The face of the target that our binder covers is mostly strand, and it is chemically mixed. Arginines and acidic residues sit close together, with small polar residues between them, and a tryptophan, a phenylalanine and a leucine supply greasy patches. The target is an NlpE-like protein from Roseateles, and the binder is a nanobody, which meets it mainly through its three CDR loops. Every verdict on binding here, like every structure, is computed; nothing has been measured at the bench.

Here is the target: MRRPLLLNWALALCYSCSLLACAQAPGALAALPQIQSITLERDCFGCSRGSRLQLQSDGLLTLTLSGKARHGTVDQVSQGRLAAGDFERLCRLLQEQGFFALPERIADADLQDGAWTLITVSGPNLDKQVFRRSEQAPAALQKIEAALDELQAKLPAQPR

And here is the nanobody we start from: QVQLVESGGGLVQAGGSLKVSCAASGRISSNYRFAWFRQAPGKEREFVSGIIFVEVTEYADSVKGRFTISRDNTKNTVSLQMDSLKPEDTAVYYCAAVKNNPLNIERPEKMDYWGQGTQVTVSS

Co-folded model of the target and the binder:
């Protein structure tokens, strides 16, 4: 008899735990595979470094700035932790924006040397990529990239 | 594990064309990046060309405009079309692959998997 309040708290925590796992939500999300990592990569022909932001379901956040010999730049890596619920919120955003229905390639023919982005979502039975080299991103990608940029901004600034 | 098998090497006259291919098998995902390296006798292995996904290609200056890299994710193959071949292009050509590494695929020490190589010989 002494456990009804703790059970109610445990049920609320269980709902929060269920929301931390993107593919475990009931209903339409039951068809989605489990997401283990989300990666945003950016580069351009004239850029001194490419960038790769990786988010893992265990909360690890890694930013890699890849050096390029022709620019005299070296690799830089910084790591941090996602706040509780951030990974799950990003997974919900992917679903809400229809990320998994996007074409794998969104490219303007006249941007052969233009800046590009590559978003990769991976899991045990999931490997979806969306490449973009276009002046305008679809609204879905704008929102997803903005959310990723906000998470990246929580990492320490890197020296130039 | 990933296995890489090159094919299509051979002998060709200067000015000619040749296509080498790399078949990838095993646990491949679209997350893998591919590069061609080459090694001439007495020289260090050098970067030739690389491909990220199917859209982003890089070329060594010595081959830019003559070589074309392509990737078919449905067949898990990477190809290098080599046109206007020169005797200086004579080398063993190696396919290499990497997963979960930085964007710069020009570095042989960053590669996780290597093929056995295929000989390309350009006669003068």
């Amino acid at each position: 008899m002494r456990r009804p309040l703790l059970l109610n708290w445990a049920l609320a925590l269980c709902y929060s735990c269920s929301l931390l796992a993107c593919a475990q939500a009931p209903g339409a999300l039951a068809a989605l595979p489990q997401i283990q990592s989300i990666t945003l990569e950016r580069d351009c022909f004239g850029c001194s470094r490419g960038s790769r932001l990786q988010l893992q379901s265990d909360g690890l956040l890694t930013l890699t700035l890849s050096g390029k010999a022709r620019h005299g730049t070296v690799d830089q890596v910084s790591q941090g932790r996602l706040a509780a619920g951030d990974f799950e919120r990003l997974c919900r955003l992917l679903q809400e924006q229809g990320f998994f229905a996007l074409p794998e390639r969104i490219a303007d023919a006249d941007l052969q040397d233009g800046a590009w982005t590559l978003i990769t979502v991976s899991g045990p039975n999931l490997d979806k990529q969306v490449f973009r080299r276009s002046e305008q991103a679809p609204a879905a990608l704008q929102k997803i990239e903005a959310a990723l940029d906000e998470l990246q901004a929580k990492l320490p600034a890197q020296p130039r | 594990q990933v296995q890489l098998v090159e094919s299509g090497g051979g002998l060709v006259q200067a000015g000619g064309s040749l296509k080498v291919s790399c078949a990838a098998s095993g646990r491949i995902s679209s997350n893998y990046r591919f590069a061609w390296f080459r090694q001439a006798p007495g020289k260090e292995r050098e970067f030739v060309s690389g491909i990220i996904f199917v859209e982003v290609t890089e070329y060594a200056d010595s081959v830019k405009g003559r070589f074309t890299i392509s990737r078919d994710n449905t067949k898990n193959t990477v190809s290098l079309q080599m046109d206007s071949l020169k005797p200086e292009d004579t080398a063993v050509y190696y396919c290499a692959a990497v997963k979960n590494n930085p964007l710069n695929i020009e570095r042989p020490e960053k590669m996780d998997y290597w093929g056995q190589g295929t000989q390309v010989t350009v006669s003068s």

Numbering simply counts along each chain as shown, not by an antibody scheme. At the start, the binder's Arg33 pairs with the target's Glu41, its Glu55 with Arg105, and its Arg107 with Asp75. Val56 rests against the target's Trp116 and Phe131. Each mutant builds on the incumbent, the best design so far.

Our calculations indicate that p.Val56Ile/p.Glu58Lys/p.Pro102Thr is neutral toward complex formation with the target. Ile56 keeps Val56's greasy contacts with the target's Trp116 and Phe131. Lys58 finds no steady partner, and neither did Glu58. Thr102 only grazes the target's Arg52. Trading one branched aliphatic side chain for another probably changes little here. The incumbent stays.

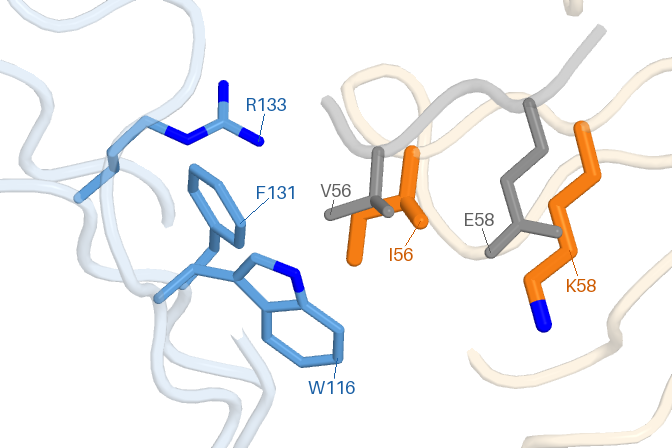
Old side chains are gray and new ones orange for p.Val56Ile and p.Glu58Lys, with the target's Trp116, Phe131 and Arg133 in blue. Here and below, any dashes link polar atoms that lie close in one sampled model; the text counts only contacts that most of the models share.

Introducing p.Val56Ile/p.Glu58Tyr/p.Glu106Asp into the binder is predicted to increase its affinity for the target, so this mutant becomes the incumbent. Ile56 again holds Trp116 and Phe131. Tyr58 lightly meets the target's Asp43 and Trp116, where Glu58 had nothing steady. Asp106 gives up a faint contact with the target's Arg70, while the unchanged Glu55 adds a salt bridge to Arg133. Tyrosine, both aromatic and polar, plausibly suits a spot between an acid and a tryptophan, but the swaps are not separated.

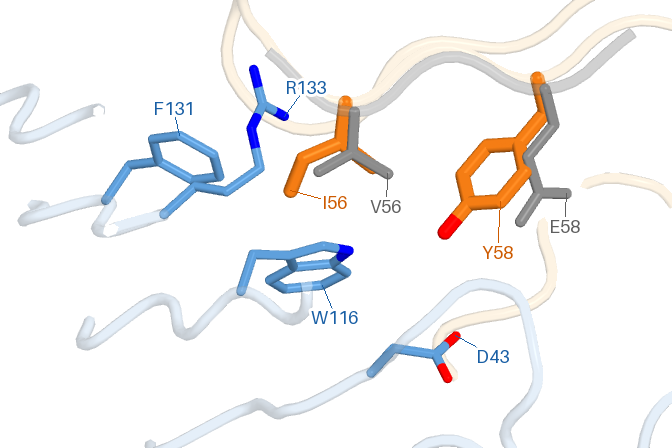
p.Val56Ile and p.Glu58Tyr beside the target's Asp43, Trp116, Phe131 and Arg133.

p.Glu55Asp/p.Pro102Val/p.Asn104Ile seems to diminish predicted affinity severely. In the incumbent, Glu55 bridges the target's Arg105 and Arg133 and leans on Phe131, Pro102 sits against Thr64, and Asn104 skims Ser66 and Gly67. The mutant has no reliable predicted placement, so we can't say which swap does the damage. The incumbent stays.

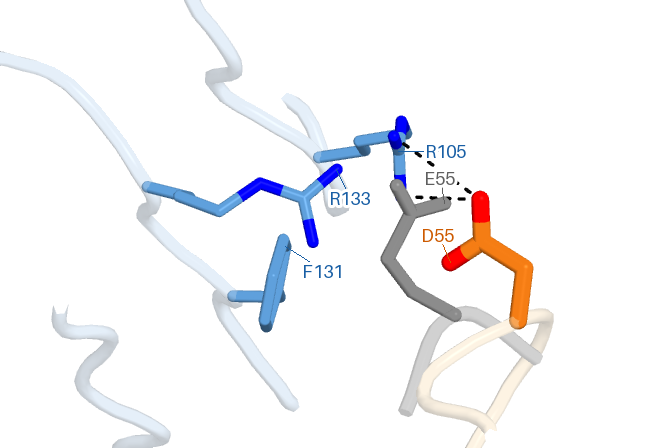
p.Glu55Asp near the target's Arg105, Phe131 and Arg133.

Our calculations indicate that p.Ile52Leu/p.Ile56Asn/p.Tyr58Trp strongly disfavors complex formation with the target. Before the swaps, Ile52 lightly meets the target's Leu118, Ile56 covers Trp116 and Phe131, and Tyr58 brushes Asp43 and Trp116. Afterward, the model can't settle on a binding arrangement. A likely contributor is Asn56, whose polar amide is a poor match for two aromatic rings. We keep the incumbent.

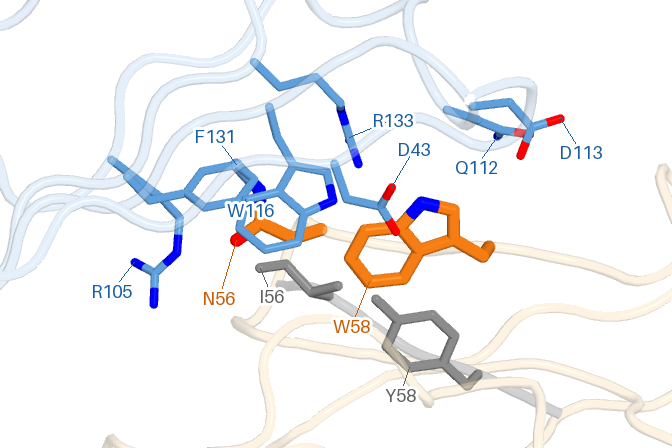
p.Ile56Asn and p.Tyr58Trp near target residues including Asp43, Trp116 and Phe131.

Introducing p.Phe53Trp/p.Glu55Asp/p.Met111Phe into the binder is predicted to decrease its affinity for the target by a wide margin. Trp53 keeps Phe53's contacts with the target's Glu104 and Phe131 and adds Arg105. Asp55 still pairs with Arg105 but loses Arg133 and Phe131. Position 111 touches nothing steadily in either design, and Arg107 loses its hydrogen bond to the backbone of Gly67. These losses look too modest to explain so large a drop. The incumbent holds.

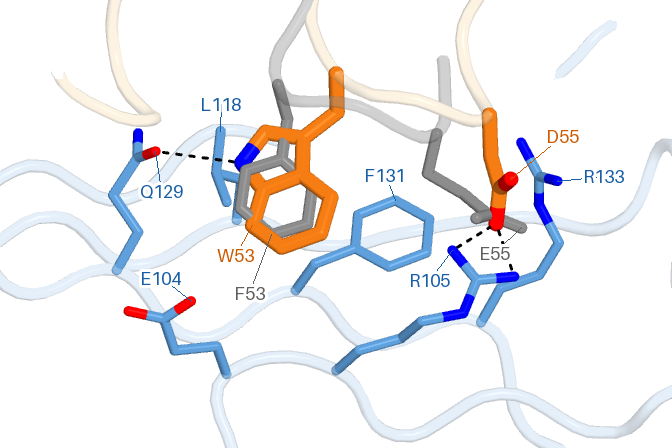
p.Phe53Trp and p.Glu55Asp near target residues including Glu104, Arg105, Phe131 and Arg133.

p.Ser30Ala/p.Arg33Thr/p.Tyr58Gly seems to diminish predicted affinity drastically. The incumbent's Ser30 hydrogen-bonds the target's Asp127 through both backbone and side chain, Arg33 pairs with Glu41, and Tyr58 touches Asp43 and Trp116. With all three replaced, no trustworthy complex emerges. Thr33 carries no charge to offer Glu41, which may be part of the reason. The incumbent carries on.

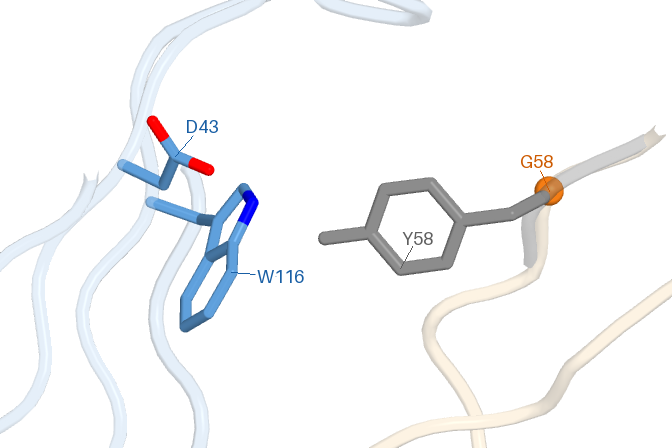
p.Tyr58Gly, with the mutant laid onto the earlier design's pose, near the target's Asp43 and Trp116.

Our calculations indicate that p.Phe53Trp/p.Glu55Asp/p.Ile56Val strongly disfavors complex formation with the target. The residues replaced are Phe53, against the target's Glu104 and Phe131; Glu55, paired with Arg105 and Arg133; and Ile56, on Trp116 and Phe131. The predicted placement is too uncertain to read new contacts. Val56 served in the starting design, so it is not an obvious culprit, but nothing here isolates the cause. No change of incumbent.

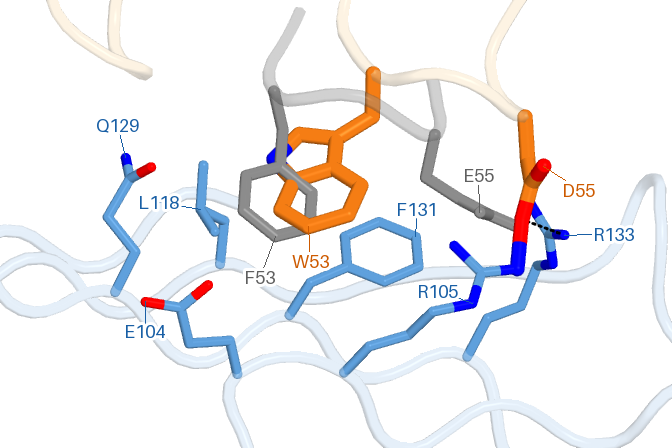
p.Glu55Asp and p.Phe53Trp near target residues including Glu104, Arg105, Phe131 and Arg133.

Introducing p.Ser30Asp/p.Glu55Leu/p.Tyr58Trp into the binder is predicted to decrease its affinity for the target greatly. Three things are disturbed: Ser30's hydrogen bonds to the target's Asp127, Glu55's salt bridges to Arg105 and Arg133, and Tyr58's light touch on Asp43 and Trp116. The mutant yields no dependable pose. Leu55 can't answer two arginines with a charge, and that probably hurts. The incumbent stays.

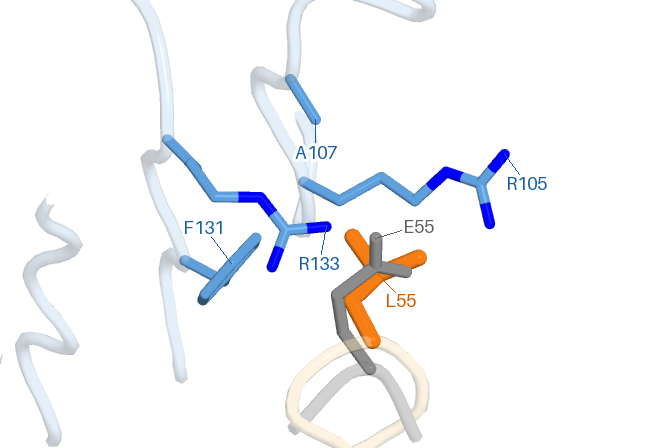
p.Glu55Leu near the target's Arg105, Ala107, Phe131 and Arg133.

p.Glu55Asp/p.Asn100Asp/p.Pro102Thr seems to enhance predicted affinity by a large margin, and it takes over as the incumbent. Asp55 keeps the salt bridge to the target's Arg105 and the contact with Phe131, but lets Arg133 go. At position 100, a faint touch on Arg52 becomes a hydrogen bond from the binder's backbone. Thr102 leaves Thr64 and grazes Glu41 and Arg52, while Asn104 now hydrogen-bonds Ser66. A negative charge at position 100, close to Arg52, may help. Glu55Asp has appeared in losing mutants too, so its value seems to depend on its companions.

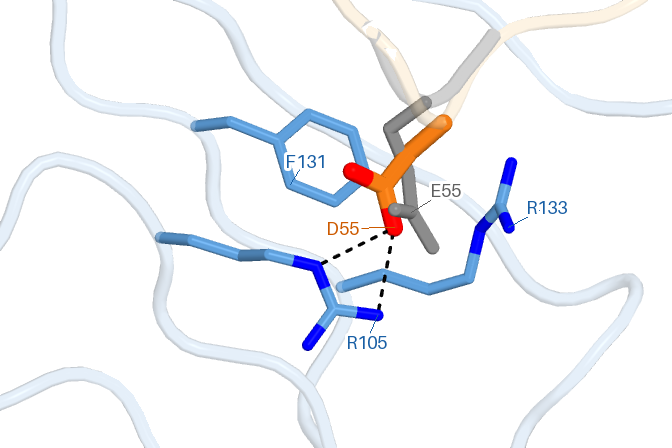
p.Glu55Asp near the target's Arg105, Phe131 and Arg133.

Our calculations indicate that p.Leu103Val/p.Asn104Leu/p.Arg107Leu strongly disfavors complex formation with the target. The incumbent's Leu103 nestles among the target's Glu41, Gly50, Ser51 and Trp116. Asn104 hydrogen-bonds Ser66, and Arg107 pairs with Asp75 while its side chain also bonds the backbone of Gly67. The mutant's pose can't be trusted. Leu107 has no charge for Asp75, a plausible share of the loss. The incumbent remains.

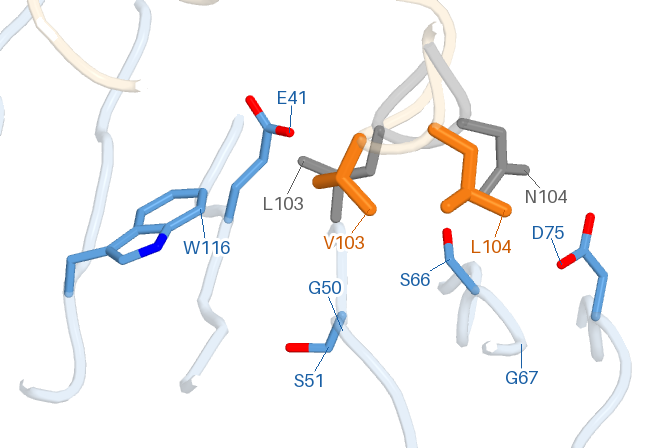
p.Leu103Val and p.Asn104Leu near target residues including Glu41, Ser66, Asp75 and Trp116.

Introducing p.Asn31Arg/p.Asp55Glu/p.Thr102Pro into the binder is predicted to decrease its affinity for the target, plainly but not drastically. Arg31 replaces Asn31's hydrogen bond to the target's Asp127 with a salt bridge and stays against Gln129. Glu55 pairs with both Arg105 and Arg133, Pro102 loses its light contacts, and Ser30 gains a hydrogen bond to Gln129. On paper the interface looks richer, so the contacts don't explain the decline. We hold on to the incumbent.

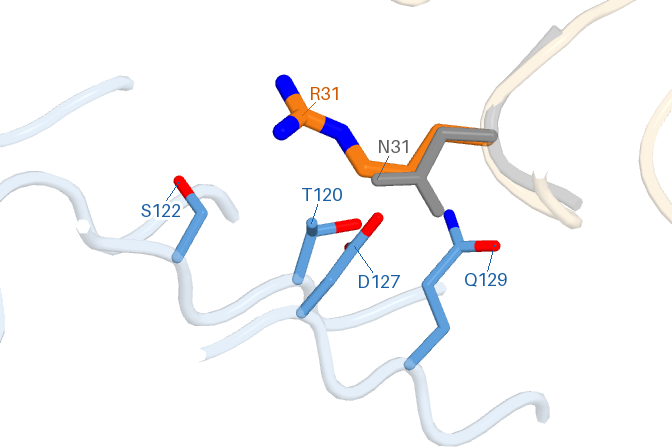
p.Asn31Arg near the target's Thr120, Ser122, Asp127 and Gln129.

p.Asn31Gly/p.Thr102Asp/p.Arg107His seems to diminish predicted affinity severely. At stake are Asn31's contacts with the target's Asp127 and Gln129, Thr102's light ones with Glu41 and Arg52, and Arg107's links to Asp75 and Gly67. No convincing arrangement survives. Histidine is often uncharged, so it is probably a weaker partner for Asp75 than arginine. The incumbent stays put.

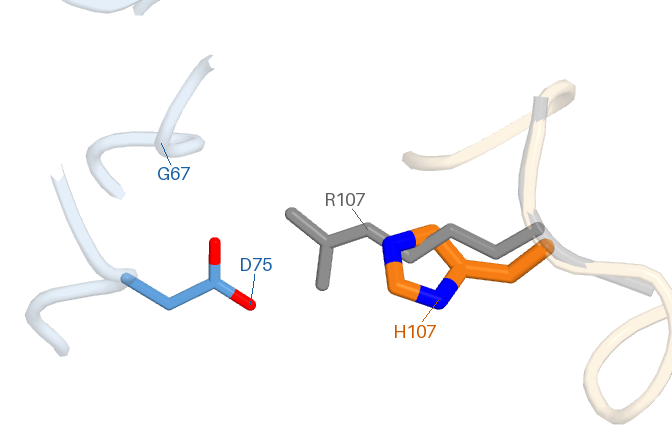
p.Arg107His, with the mutant laid onto the earlier design's pose, near the target's Gly67 and Asp75.

Our calculations indicate that p.Asn31Ser/p.Ile56Leu/p.Asn104His strongly disfavors complex formation with the target. Ser31 hydrogen-bonds Asp127 through backbone and side chain but loses Gln129. Leu56 keeps Trp116 and Phe131. His104 bonds both Ser66 and Asp75, Ser29 gains a bond to Asp127, and Leu103 now reaches Ser66. Against that, Arg107 drops its bond to Gly67's backbone. Most contacts persist or grow, so they don't account for the size of the fall. The incumbent is unchanged.

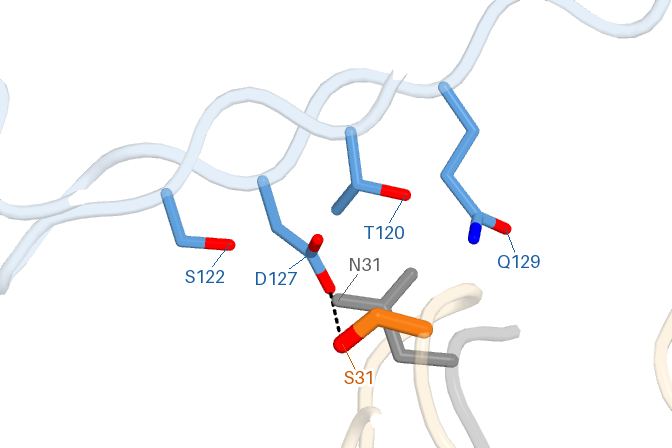
p.Asn31Ser near the target's Thr120, Ser122, Asp127 and Gln129.

Introducing p.Asn31Val/p.Asp55Ser/p.Leu103Thr into the binder is predicted to decrease its affinity for the target, a clear step down. Val31 rests on the target's Thr120, Asp127 and Gln129 without Asn31's hydrogen bond, though Ser29 picks one up to Asp127. Ser55 hydrogen-bonds Arg105 where Asp55 made a salt bridge. Thr103 gains a bond to Ser66 but leaves Trp116. Losing the negative charge opposite Arg105 is a reasonable suspect. The incumbent stays.

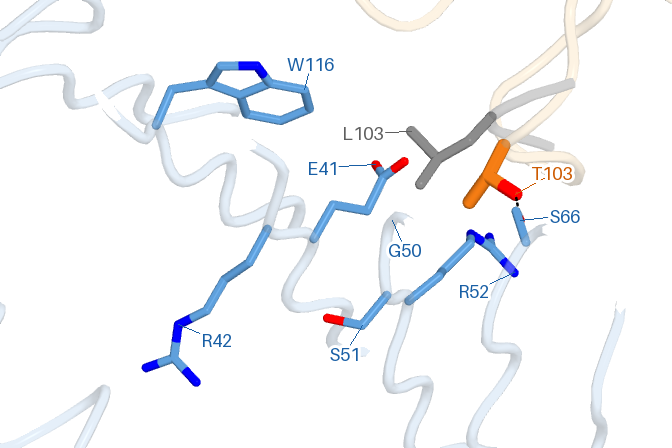
p.Leu103Thr near target residues including Glu41, Arg52, Ser66 and Trp116.

p.Asp55Ser/p.Tyr58Phe/p.Asp100Thr seems to diminish predicted affinity drastically, and the binder shifts on the target. Ser55 and Thr100 have no steady contacts, so the links to Arg105 and Arg52 vanish. Phe58 settles on Trp116 and Phe131. In the new position the binder's Asp61 lies near the target's Asp113, like charge facing like, and Asn31 loses its bond to Asp127. Removing two acids from a face that presents arginines may loosen the original fit. The incumbent stands.

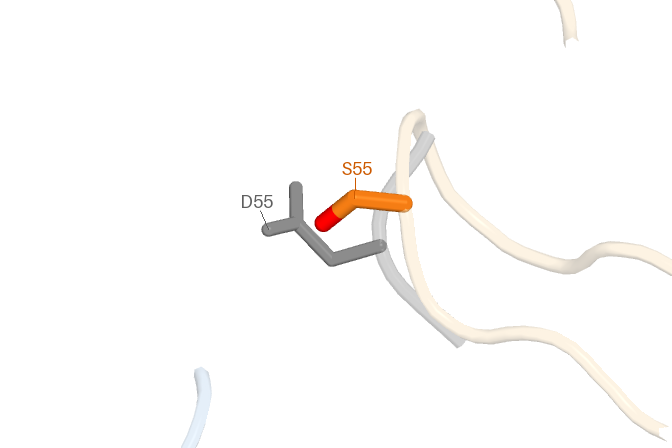
p.Asp55Ser, with the old binder laid onto the new pose, where no target residue is close enough to be drawn.

Our calculations indicate that p.Asn31Tyr/p.Asp55Thr/p.Arg107Asp strongly disfavors complex formation with the target. The swaps replace Asn31 at the target's Asp127 and Gln129, Asp55 at Arg105 and Phe131, and Arg107 at Asp75 and Gly67. The resulting pose is too doubtful to interpret. Asp107 would set acid against acid at Asp75, a likely source of repulsion. We stay with the incumbent.

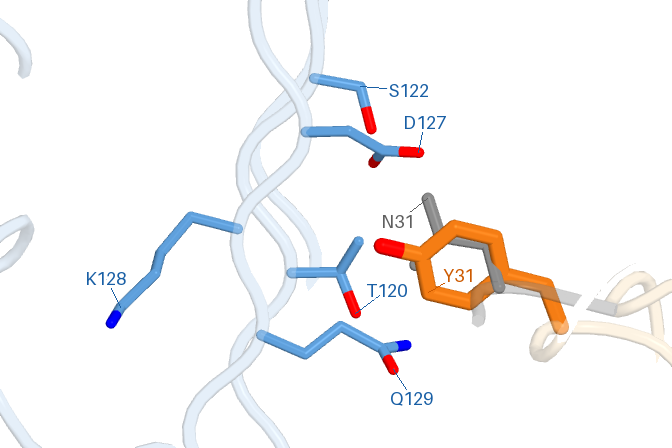
p.Asn31Tyr near target residues including Thr120, Asp127 and Gln129.

Introducing p.Asn31Arg/p.Phe53Thr/p.Asn104Ile into the binder is predicted to increase its affinity for the target, and the mutant becomes the incumbent. Arg31 forms a salt bridge with Asp127. Thr53 leaves Glu104, Arg105 and Phe131 for Leu118, and Ile104 rests on Ser66 in place of Asn104's hydrogen bond. Elsewhere, Asp55's backbone bonds Arg133, Ile56 reaches Leu118, and Tyr58 hydrogen-bonds Asp43. Opposite charges at Arg31 and Asp127 plausibly help, although the same Arg31 also appeared in a weaker mutant.

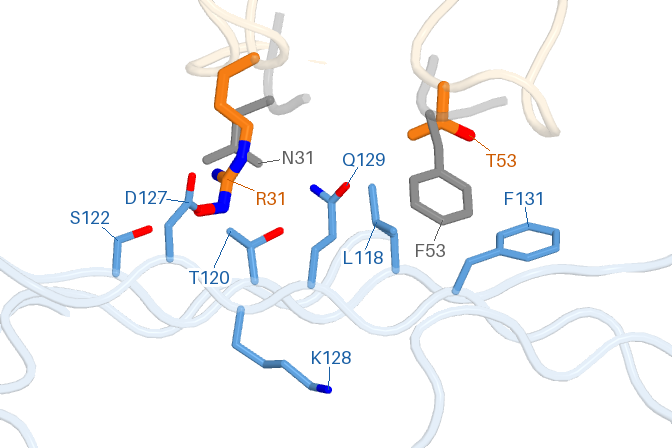
p.Asn31Arg and p.Phe53Thr near target residues including Leu118, Asp127, Gln129 and Phe131.

p.Ile52Leu/p.Asp100Lys/p.Arg107Asp seems to diminish predicted affinity severely. Ile52 only skims the target's Leu118, but Asp100's backbone bonds Arg52, and Arg107 holds Asp75 and Gly67. The mutant has no pose we can rely on. Lys100 near Arg52 and Asp107 near Asp75 both bring like charges together, which probably works against binding. The incumbent keeps its place.

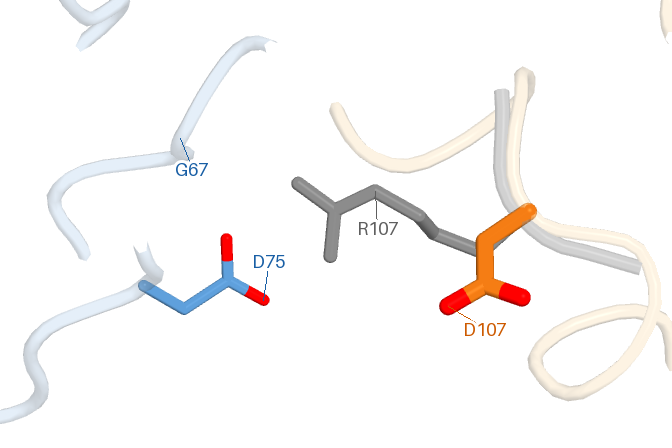
p.Arg107Asp near the target's Gly67 and Asp75.

So the overall best is the mutant that brought in Arg31, Thr53 and Ile104, predicted to bind far better than the starting design: QVQLVESGGGLVQAGGSLKVSCAASGRISSRYRFAWFRQAPGKEREFVSGIITVDITYYADSVKGRFTISRDNTKNTVSLQMDSLKPEDTAVYYCAAVKDNTLIIDRPEKMDYWGQGTQVTVSS

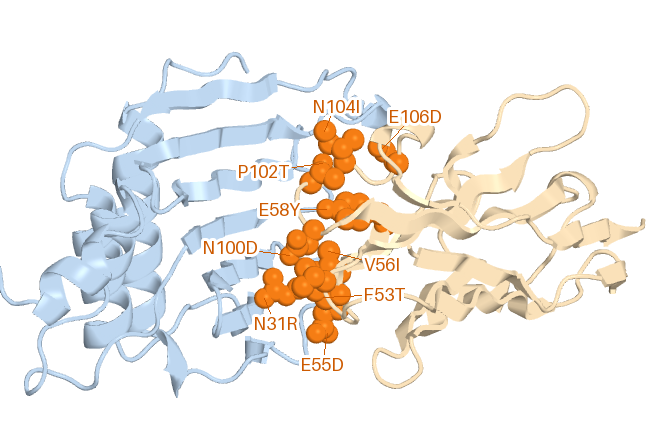
The whole final complex, with the target pale blue, the binder pale orange, and the side chains that differ from the start as orange spheres.

What does this target want from a binder? The predictions favor matching its charges one by one. Position 107 wants arginine for the target's Asp75: leucine, histidine and aspartate all fall far behind, though always in company. Arginine at 33 suits Glu41, on the evidence of one combined mutant. Position 55 wants an acid for Arg105. Both aspartate and glutamate appear in incumbents, while leucine, serine and threonine appear only in losing mutants. Aspartate at 100 suits the neighborhood of Arg52, and arginine at 31 can pair with Asp127, though its record is mixed.

Between those charges, position 56 favors valine or isoleucine against Trp116 and Phe131; asparagine and even leucine come with large losses. Leucine at 103 and tyrosine at 58 are the safest choices tested. Threonine at 53 sits in the best design, whereas tryptophan there fails twice. Isoleucine at 104 has both won and lost, so treat it as dependent on context. Above all, avoid reversing or erasing a charge that already has a partner, and don't trust a longer list of contacts by itself: some mutants gain contacts and still rank lower.